Interviewer: The site is a stretch of helices where greasy side chains lie among charged ones, so a binder must cover the former while accommodating the latter. The target is a bacterial methyl-accepting chemotaxis protein, possibly just one domain, and the binder is a 92-residue minibinder.

Target: MAVQVKTLPVYKATRDALVNTLSLAESTFTDADFSYDPSSDYRKALEVINAILLQLRSLAVSMLKEIDEAIAESNLASELTARAQEAKKEADALNRAAHSINDIASVASKITGVVTGIAGLPFL

Starting design: MKLIFSKIVEMDDGLDSDDALEVAIKLLGENGYDVEEVEEQEFKVDDDDDDDDPISLYFIKAKDGSYFRVLVWPLKVNGKLRYAIVAMKVEN

The two are predicted to dock like this:
Amino acid sequence: MAVQVKTLPVYKATRDALVNTLSLAESTFTDADFSYDPSSDYRKALEVINAILLQLRSLAVSMLKEIDEAIAESNLASELTARAQEAKKEADALNRAAHSINDIASVASKITGVVTGIAGLPFL
Amino acid sequence: MKLIFSKIVEMDDGLDSDDALEVAIKLLGENGYDVEEVEEQEFKVDDDDDDDDPISLYFIKAKDGSYFRVLVWPLKVNGKLRYAIVAMKVEN
């Protein structure tokens, strides 16, 4: 029997945004000189990487919960979809323009808000 | 359901979602559950997902009678191959 999840596009868009932003943060981390300085690109990139990985784990947990309970949260779905799509567009735009680790961190923070909104959806 | 683990795993070249499932089974073992049966559940999305690696969903039974829902979700989009693996124990 096939499981259907009407909110799956929200999860996929959020995943894509997180993965694209992760790739940019990892590139910044790889290019940065090692440093213990919290304001350095090295440490800022590492913090962004860890934050994105945490959000990916949280998103996956939320997705499994929704699949198991077969519940869609319609009140927030359209707003979350629009926010996720905007975050994806911003992450994609970073590839086409000059960007800093601060720009990457800003996009990651916006995506964190989407993941938090998804995790707050009632499942039952 | 009770969360047992949620983890991002990076797979070496040539490995795929079946290998990520083996990691999930190993993690269940590390959490005290000796896996006995694994059944893949069909998962169908409403939109076109032919361009993405598929999401894999499993129902796993341990020898002690515990049941688990396990998700294997590919995260690779033009970079490193990674999977989100989540295991949640089904409560009666």

Designer: Every structure and effect here comes from prediction, not measurement.

Interviewer: What does the binder mutation Val86Trp do?

Designer: Computed binding goes down sharply. Val86 sits on strand 5 against the target's Ala60, Val61 and Leu64. With tryptophan no reliable complex emerges, probably because the ring is too bulky there.

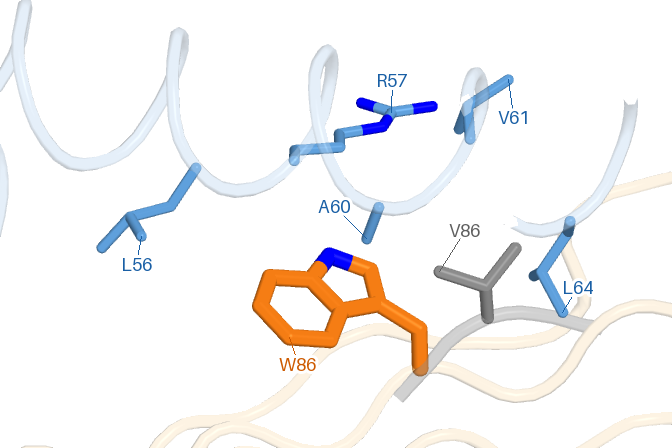
Val86Trp near target Ala60, Val61 and Leu64, with the old side chain gray, the new one orange and target residues blue. In every panel, a dashed line is a polar contact in that particular model; only those that persist from model to model count as bonds in the text.

Interviewer: And Ser6Gly, Ile8Gln, Ile55Met and Leu71Ile together?

Designer: The modelled interaction gets weaker. On strand 1, Gly6 loses the hydrogen bond to the backbone of target Arg57, and Gln8 keeps only Leu53 of isoleucine's partners, dropping Leu56 and Arg57. Met55 still meets target Met63, while Ile71 trades Ala60 for Met63. No single mutation can be blamed.

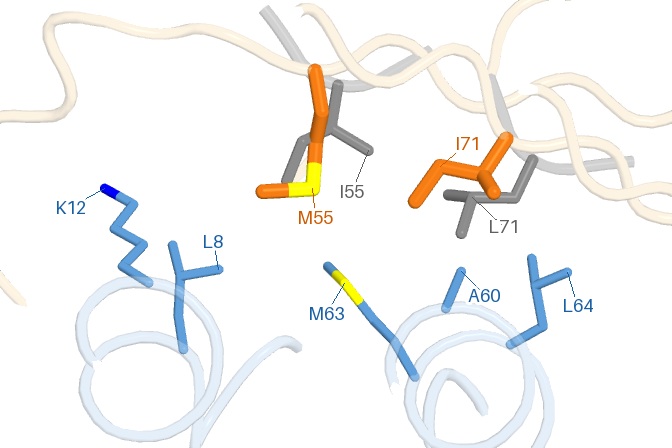
Leu71Ile and Ile55Met with target Ala60, Met63 and Leu64.

Interviewer: What about Phe43Ile, in a loop?

Designer: Computed binding is essentially unchanged, and the starting sequence remains the working design. Phenylalanine lies against target Val3, Val5, Leu8, Met63 and Ile67, whereas isoleucine only grazes three of them. The contacts don't explain why that costs so little.

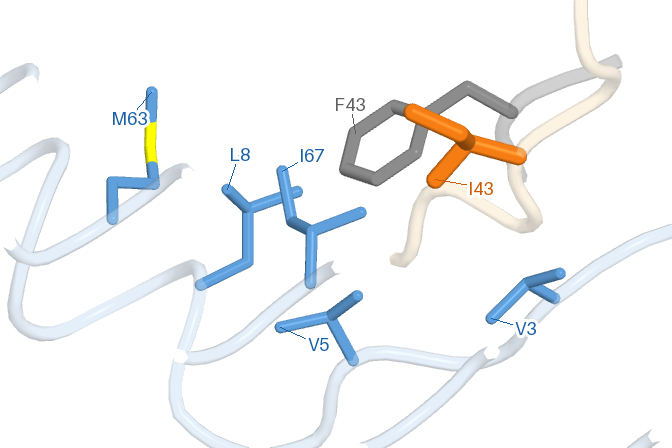
Phe43Ile among target Val3, Val5, Leu8, Met63 and Ile67.

Interviewer: How do Met1Phe and Leu75Ala fare?

Designer: They make a far poorer predicted binder, with no dependable placement. Met1 touched target Asp68, and Leu75, on strand 4, covered Arg15, Val19 and Leu56. Alanine may leave that patch bare, though the trial doesn't separate the mutations.

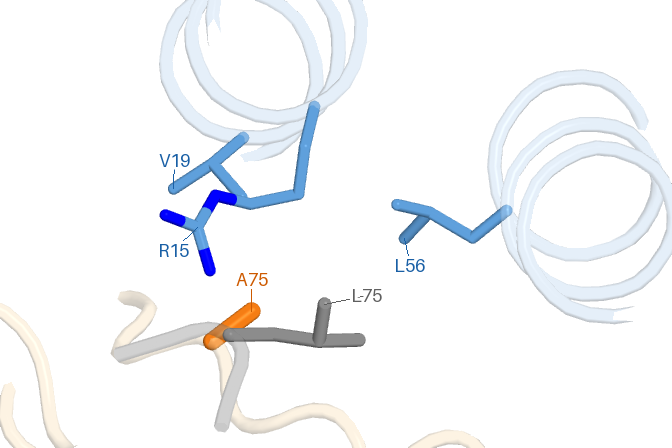
Leu75Ala beside target Arg15, Val19 and Leu56.

Interviewer: Met1Ser with Met88Ile?

Designer: Computed binding goes up, and this becomes the working design. Ser1 only brushes target Lys65 and Asp68. On strand 5, Ile88 keeps methionine's contact with Leu64 and exchanges Lys65 for Asp68. A stiffer, branched side chain may sit better there, but the pair shares the credit.

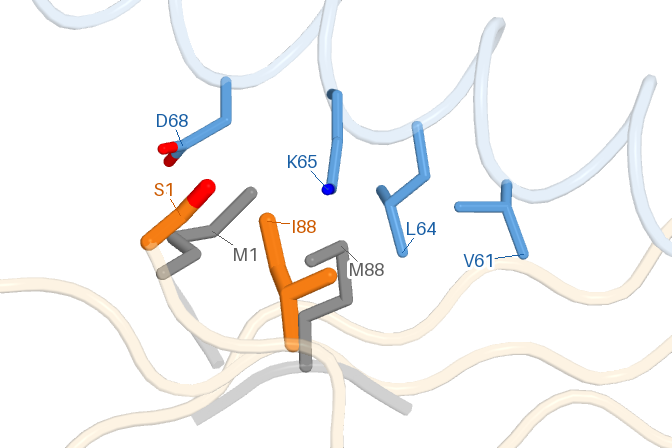
Met88Ile and Met1Ser near target Leu64, Lys65 and Asp68.

Interviewer: What follows from Glu42Arg and Arg69Met?

Designer: A weaker modelled interaction. Loop residue 42 loses its backbone hydrogen bond with target Val3. On strand 4, Met69 still touches target Leu64 but cannot form arginine's salt bridge with Asp68. Either loss could matter.

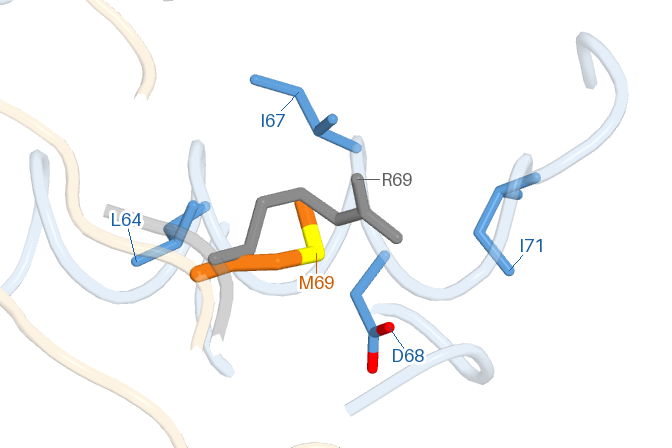
Arg69Met with target Leu64, Ile67 and Asp68.

Interviewer: And Arg69Gln alone?

Designer: It is a poorer predicted binder. Glutamine reaches target Asp68 without a charge to pair with it, and leaves target Leu64 and Ile71. New hydrogen bonds from binder Ser1 and Ser6 don't compensate. Arginine's long stem and positive tip both seem useful.

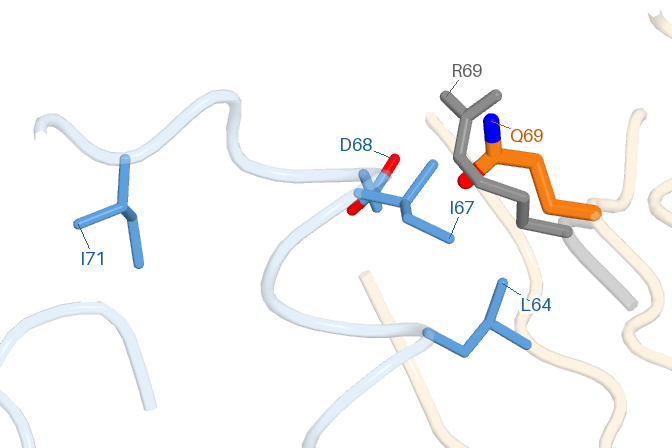
Arg69Gln with target Leu64, Asp68 and Ile71.

Interviewer: Take Ile8Arg, Lys44Phe, Arg69Leu and Val70Gln.

Designer: Computed binding goes down steeply, and the complex is too uncertain to read contacts from. Arg8 puts a charge where isoleucine met target Leu53, Leu56 and Arg57, and Leu69 cannot pair with Asp68. Both are plausible causes. Lys44 lay along the target's N-terminal loop, while Val70 had no lasting contact.

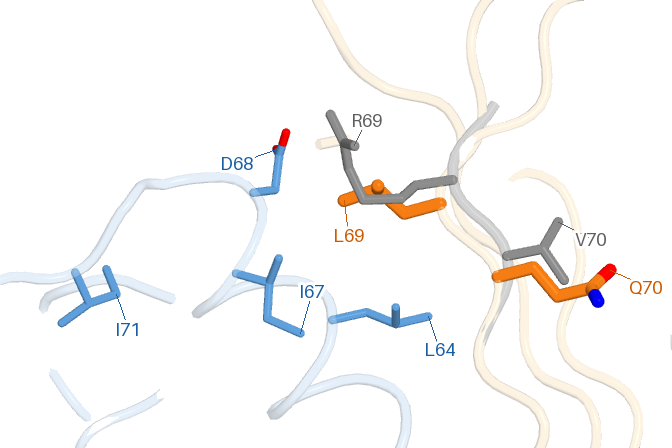
Arg69Leu and Val70Gln near target Leu64, Ile67 and Asp68.

Interviewer: Leu57Phe, Arg69Asn, Val70Ala and Leu71Val?

Designer: The modelled interaction gets much weaker. Phe57, on strand 3, adds target Leu64 to its Ile67 contact, but Asn69 loses the salt bridge, Ala70 merely skims Leu64, and Val71 gives up Ala60. Shortening three consecutive side chains probably leaves strand 4 less able to grip the helix.

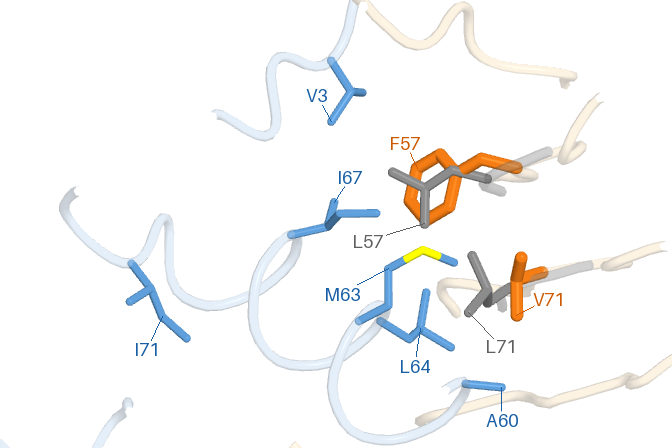
Leu57Phe and Leu71Val with target Ala60, Leu64 and Ile67.

Interviewer: What does Leu75Phe do by itself?

Designer: It yields a better predicted binder and the new working design. Phenylalanine keeps target Val19 and Leu56 and lets go of Arg15, while binder Ser6 gains a hydrogen bond to Arg57. The flat ring plausibly covers this greasy patch more fully than leucine.

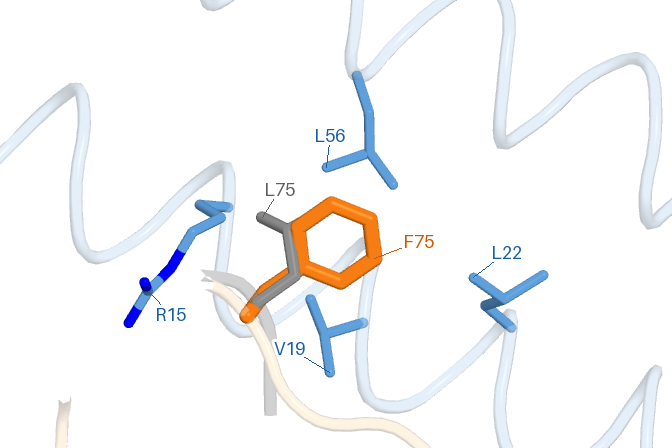
Leu75Phe with target Arg15, Val19, Leu22 and Leu56.

Interviewer: How about Val70Tyr, Leu71Ile, Pro74Glu and Val90Ala?

Designer: Computed binding goes down a long way. Ile71 again trades target Ala60 for Met63. Tyr70 hardly reaches Leu64, Glu74 retains the backbone hydrogen bond to Arg15, and Ala90 loses a faint touch on Asp68. Elsewhere, binder Phe43 leaves Met63 and Ser6 loses one bond to Arg57. These modest shifts don't readily explain so large a drop.

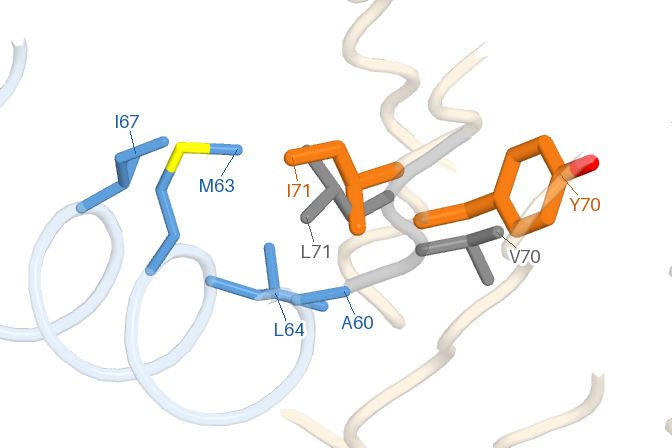
Leu71Ile and Val70Tyr near target Ala60, Met63 and Leu64.

Interviewer: And Leu3Pro, Val70Lys, Val77Pro and Asn78Leu?

Designer: That is a much poorer predicted binder, without a trustworthy pose. Leu3 rested on target Val61, Val70 grazed Leu64, Val77 met Leu22 and Ser23, and Asn78 hydrogen-bonded to Ser23. Leucine's side chain cannot make such bonds, and two prolines may disrupt the strands they enter.

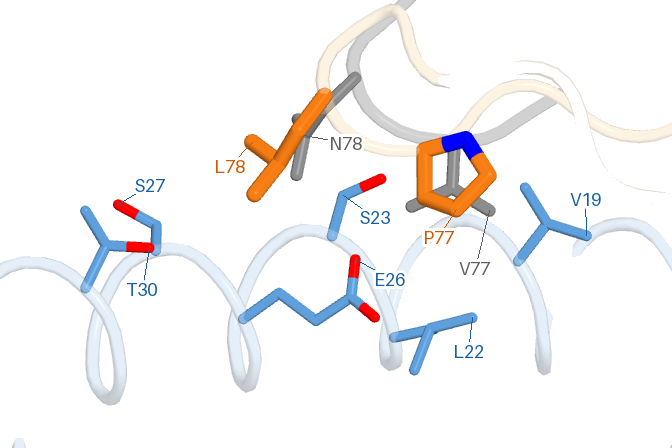
Asn78Leu and Val77Pro near target Leu22 and Ser23.

Interviewer: Gln41Phe, Lys44Arg, Val77Arg and Ala87Phe?

Designer: The modelled interaction is far weaker, and the binder's position is unresolved. Gln41 and Ala87 had only glancing contacts, and Lys44 bonded through its backbone to target Val3. Arg77 brings charge and bulk to where valine met Leu22, which may be unwelcome, but any of the four could contribute.

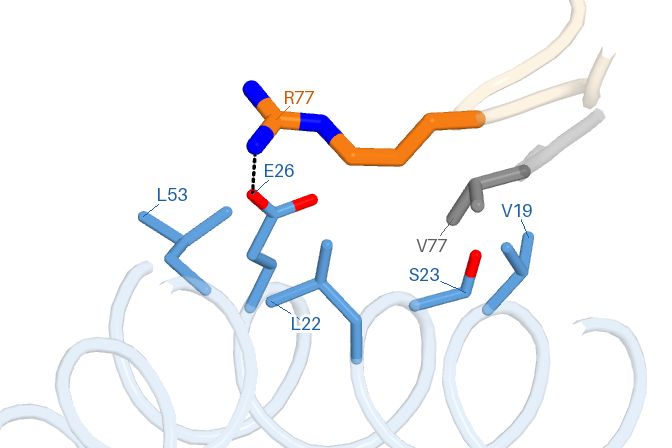
Val77Arg near target Val19, Leu22 and Ser23.

Interviewer: What about just Ser6Asp?

Designer: Computed binding holds about level, so the working design stays. Aspartate replaces serine's hydrogen bonds to target Arg57 with a salt bridge and also touches Val61. It looks like an even exchange of polar interactions.

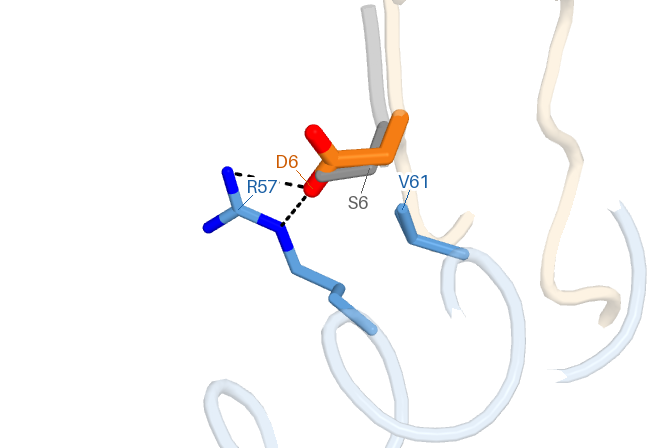
Ser6Asp with target Arg57 and Val61.

Interviewer: And Ser6Asp combined with Glu42Lys, Ala84Val and Val86Ala?

Designer: The modelled interaction gets stronger, and all four enter the working design. Asp6 pairs with target Arg57, and Lys42 adds a backbone hydrogen bond with target Met1 to the one with Val3. On strand 5, Val84 now rests on Leu56 and Arg57, where alanine only skimmed Ala60, while Ala86 retreats from Ala60, Val61 and Leu64. Binder Asp53 also gains a salt bridge with Arg15. Ser6Asp alone was neutral, so the others probably matter, though none is isolated.

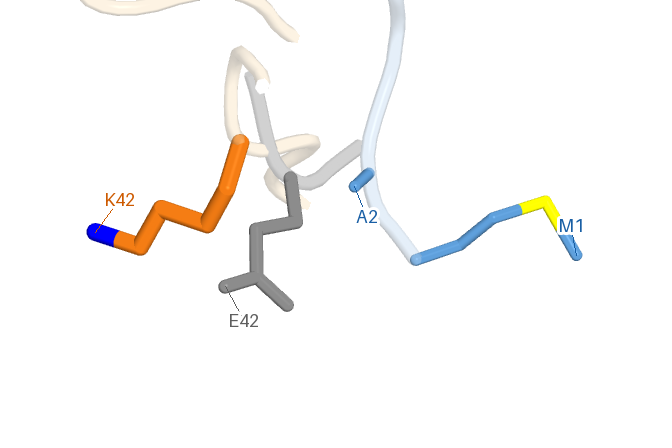
Glu42Lys beside target Met1 and Ala2.

Interviewer: What of Asp6Gln, Ile8Phe, Phe75Trp and Val84Leu?

Designer: Computed binding goes down markedly. Gln6 swaps the salt bridge with target Arg57 for a hydrogen bond to its backbone. Phe8 adds Leu56, Leu84 adds Ala60, and Trp75 loses Leu53. Three enlarged side chains now meet Leu56, so crowding is a possible cause.

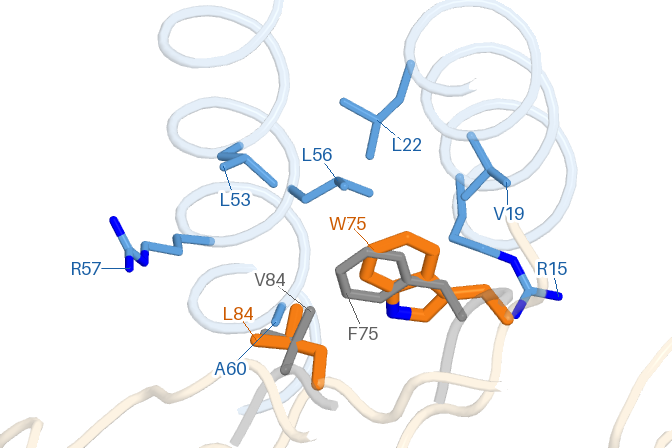
Phe75Trp and Val84Leu with target Val19, Leu53, Leu56 and Ala60.

Interviewer: Which design comes out best overall?

Designer: The one carrying Met1Ser, Ser6Asp, Glu42Lys, Leu75Phe, Ala84Val, Val86Ala and Met88Ile. It is a far better predicted binder than the start, with a confidently modelled interface.

Final design: SKLIFDKIVEMDDGLDSDDALEVAIKLLGENGYDVEEVEEQKFKVDDDDDDDDPISLYFIKAKDGSYFRVLVWPFKVNGKLRYVIAAIKVEN

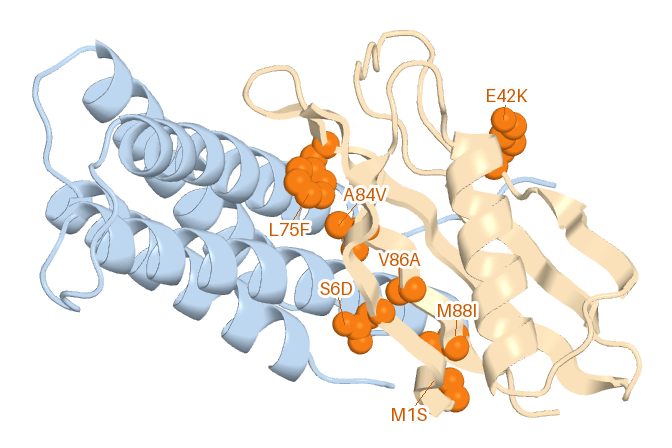
The whole final complex, with the target pale blue, the binder pale orange and side chains differing from the start as orange spheres.

Interviewer: So what does this target want from a binder?

Designer: The predictions favor hydrophobic side chains sized to their spots. The clearest is binder Phe75, over target Val19, Leu22, Leu53 and Leu56. Binder Ile8, Leu71, Val84 and Ile88 extend the cover along the helix from target Leu53 to Asp68, with a small residue at binder position 86. Binder Trp73 meets target Tyr11, Leu59 and Met63, though no trial varies it.

Around that core, they favor binder Arg69 against target Asp68, and either serine or aspartate at binder position 6 against target Arg57. The best design also sets acidic loop residues against target Lys12 and Arg15, and bonds the backbone of binder positions 42 and 44 to the target's N-terminus.

The clearest things to avoid are tryptophan at binder position 86 and losing Arg69. From combined mutations only, the predictions also discourage polar residues at 8, alanine at 75, prolines within strands, and enlarging several neighbors at once.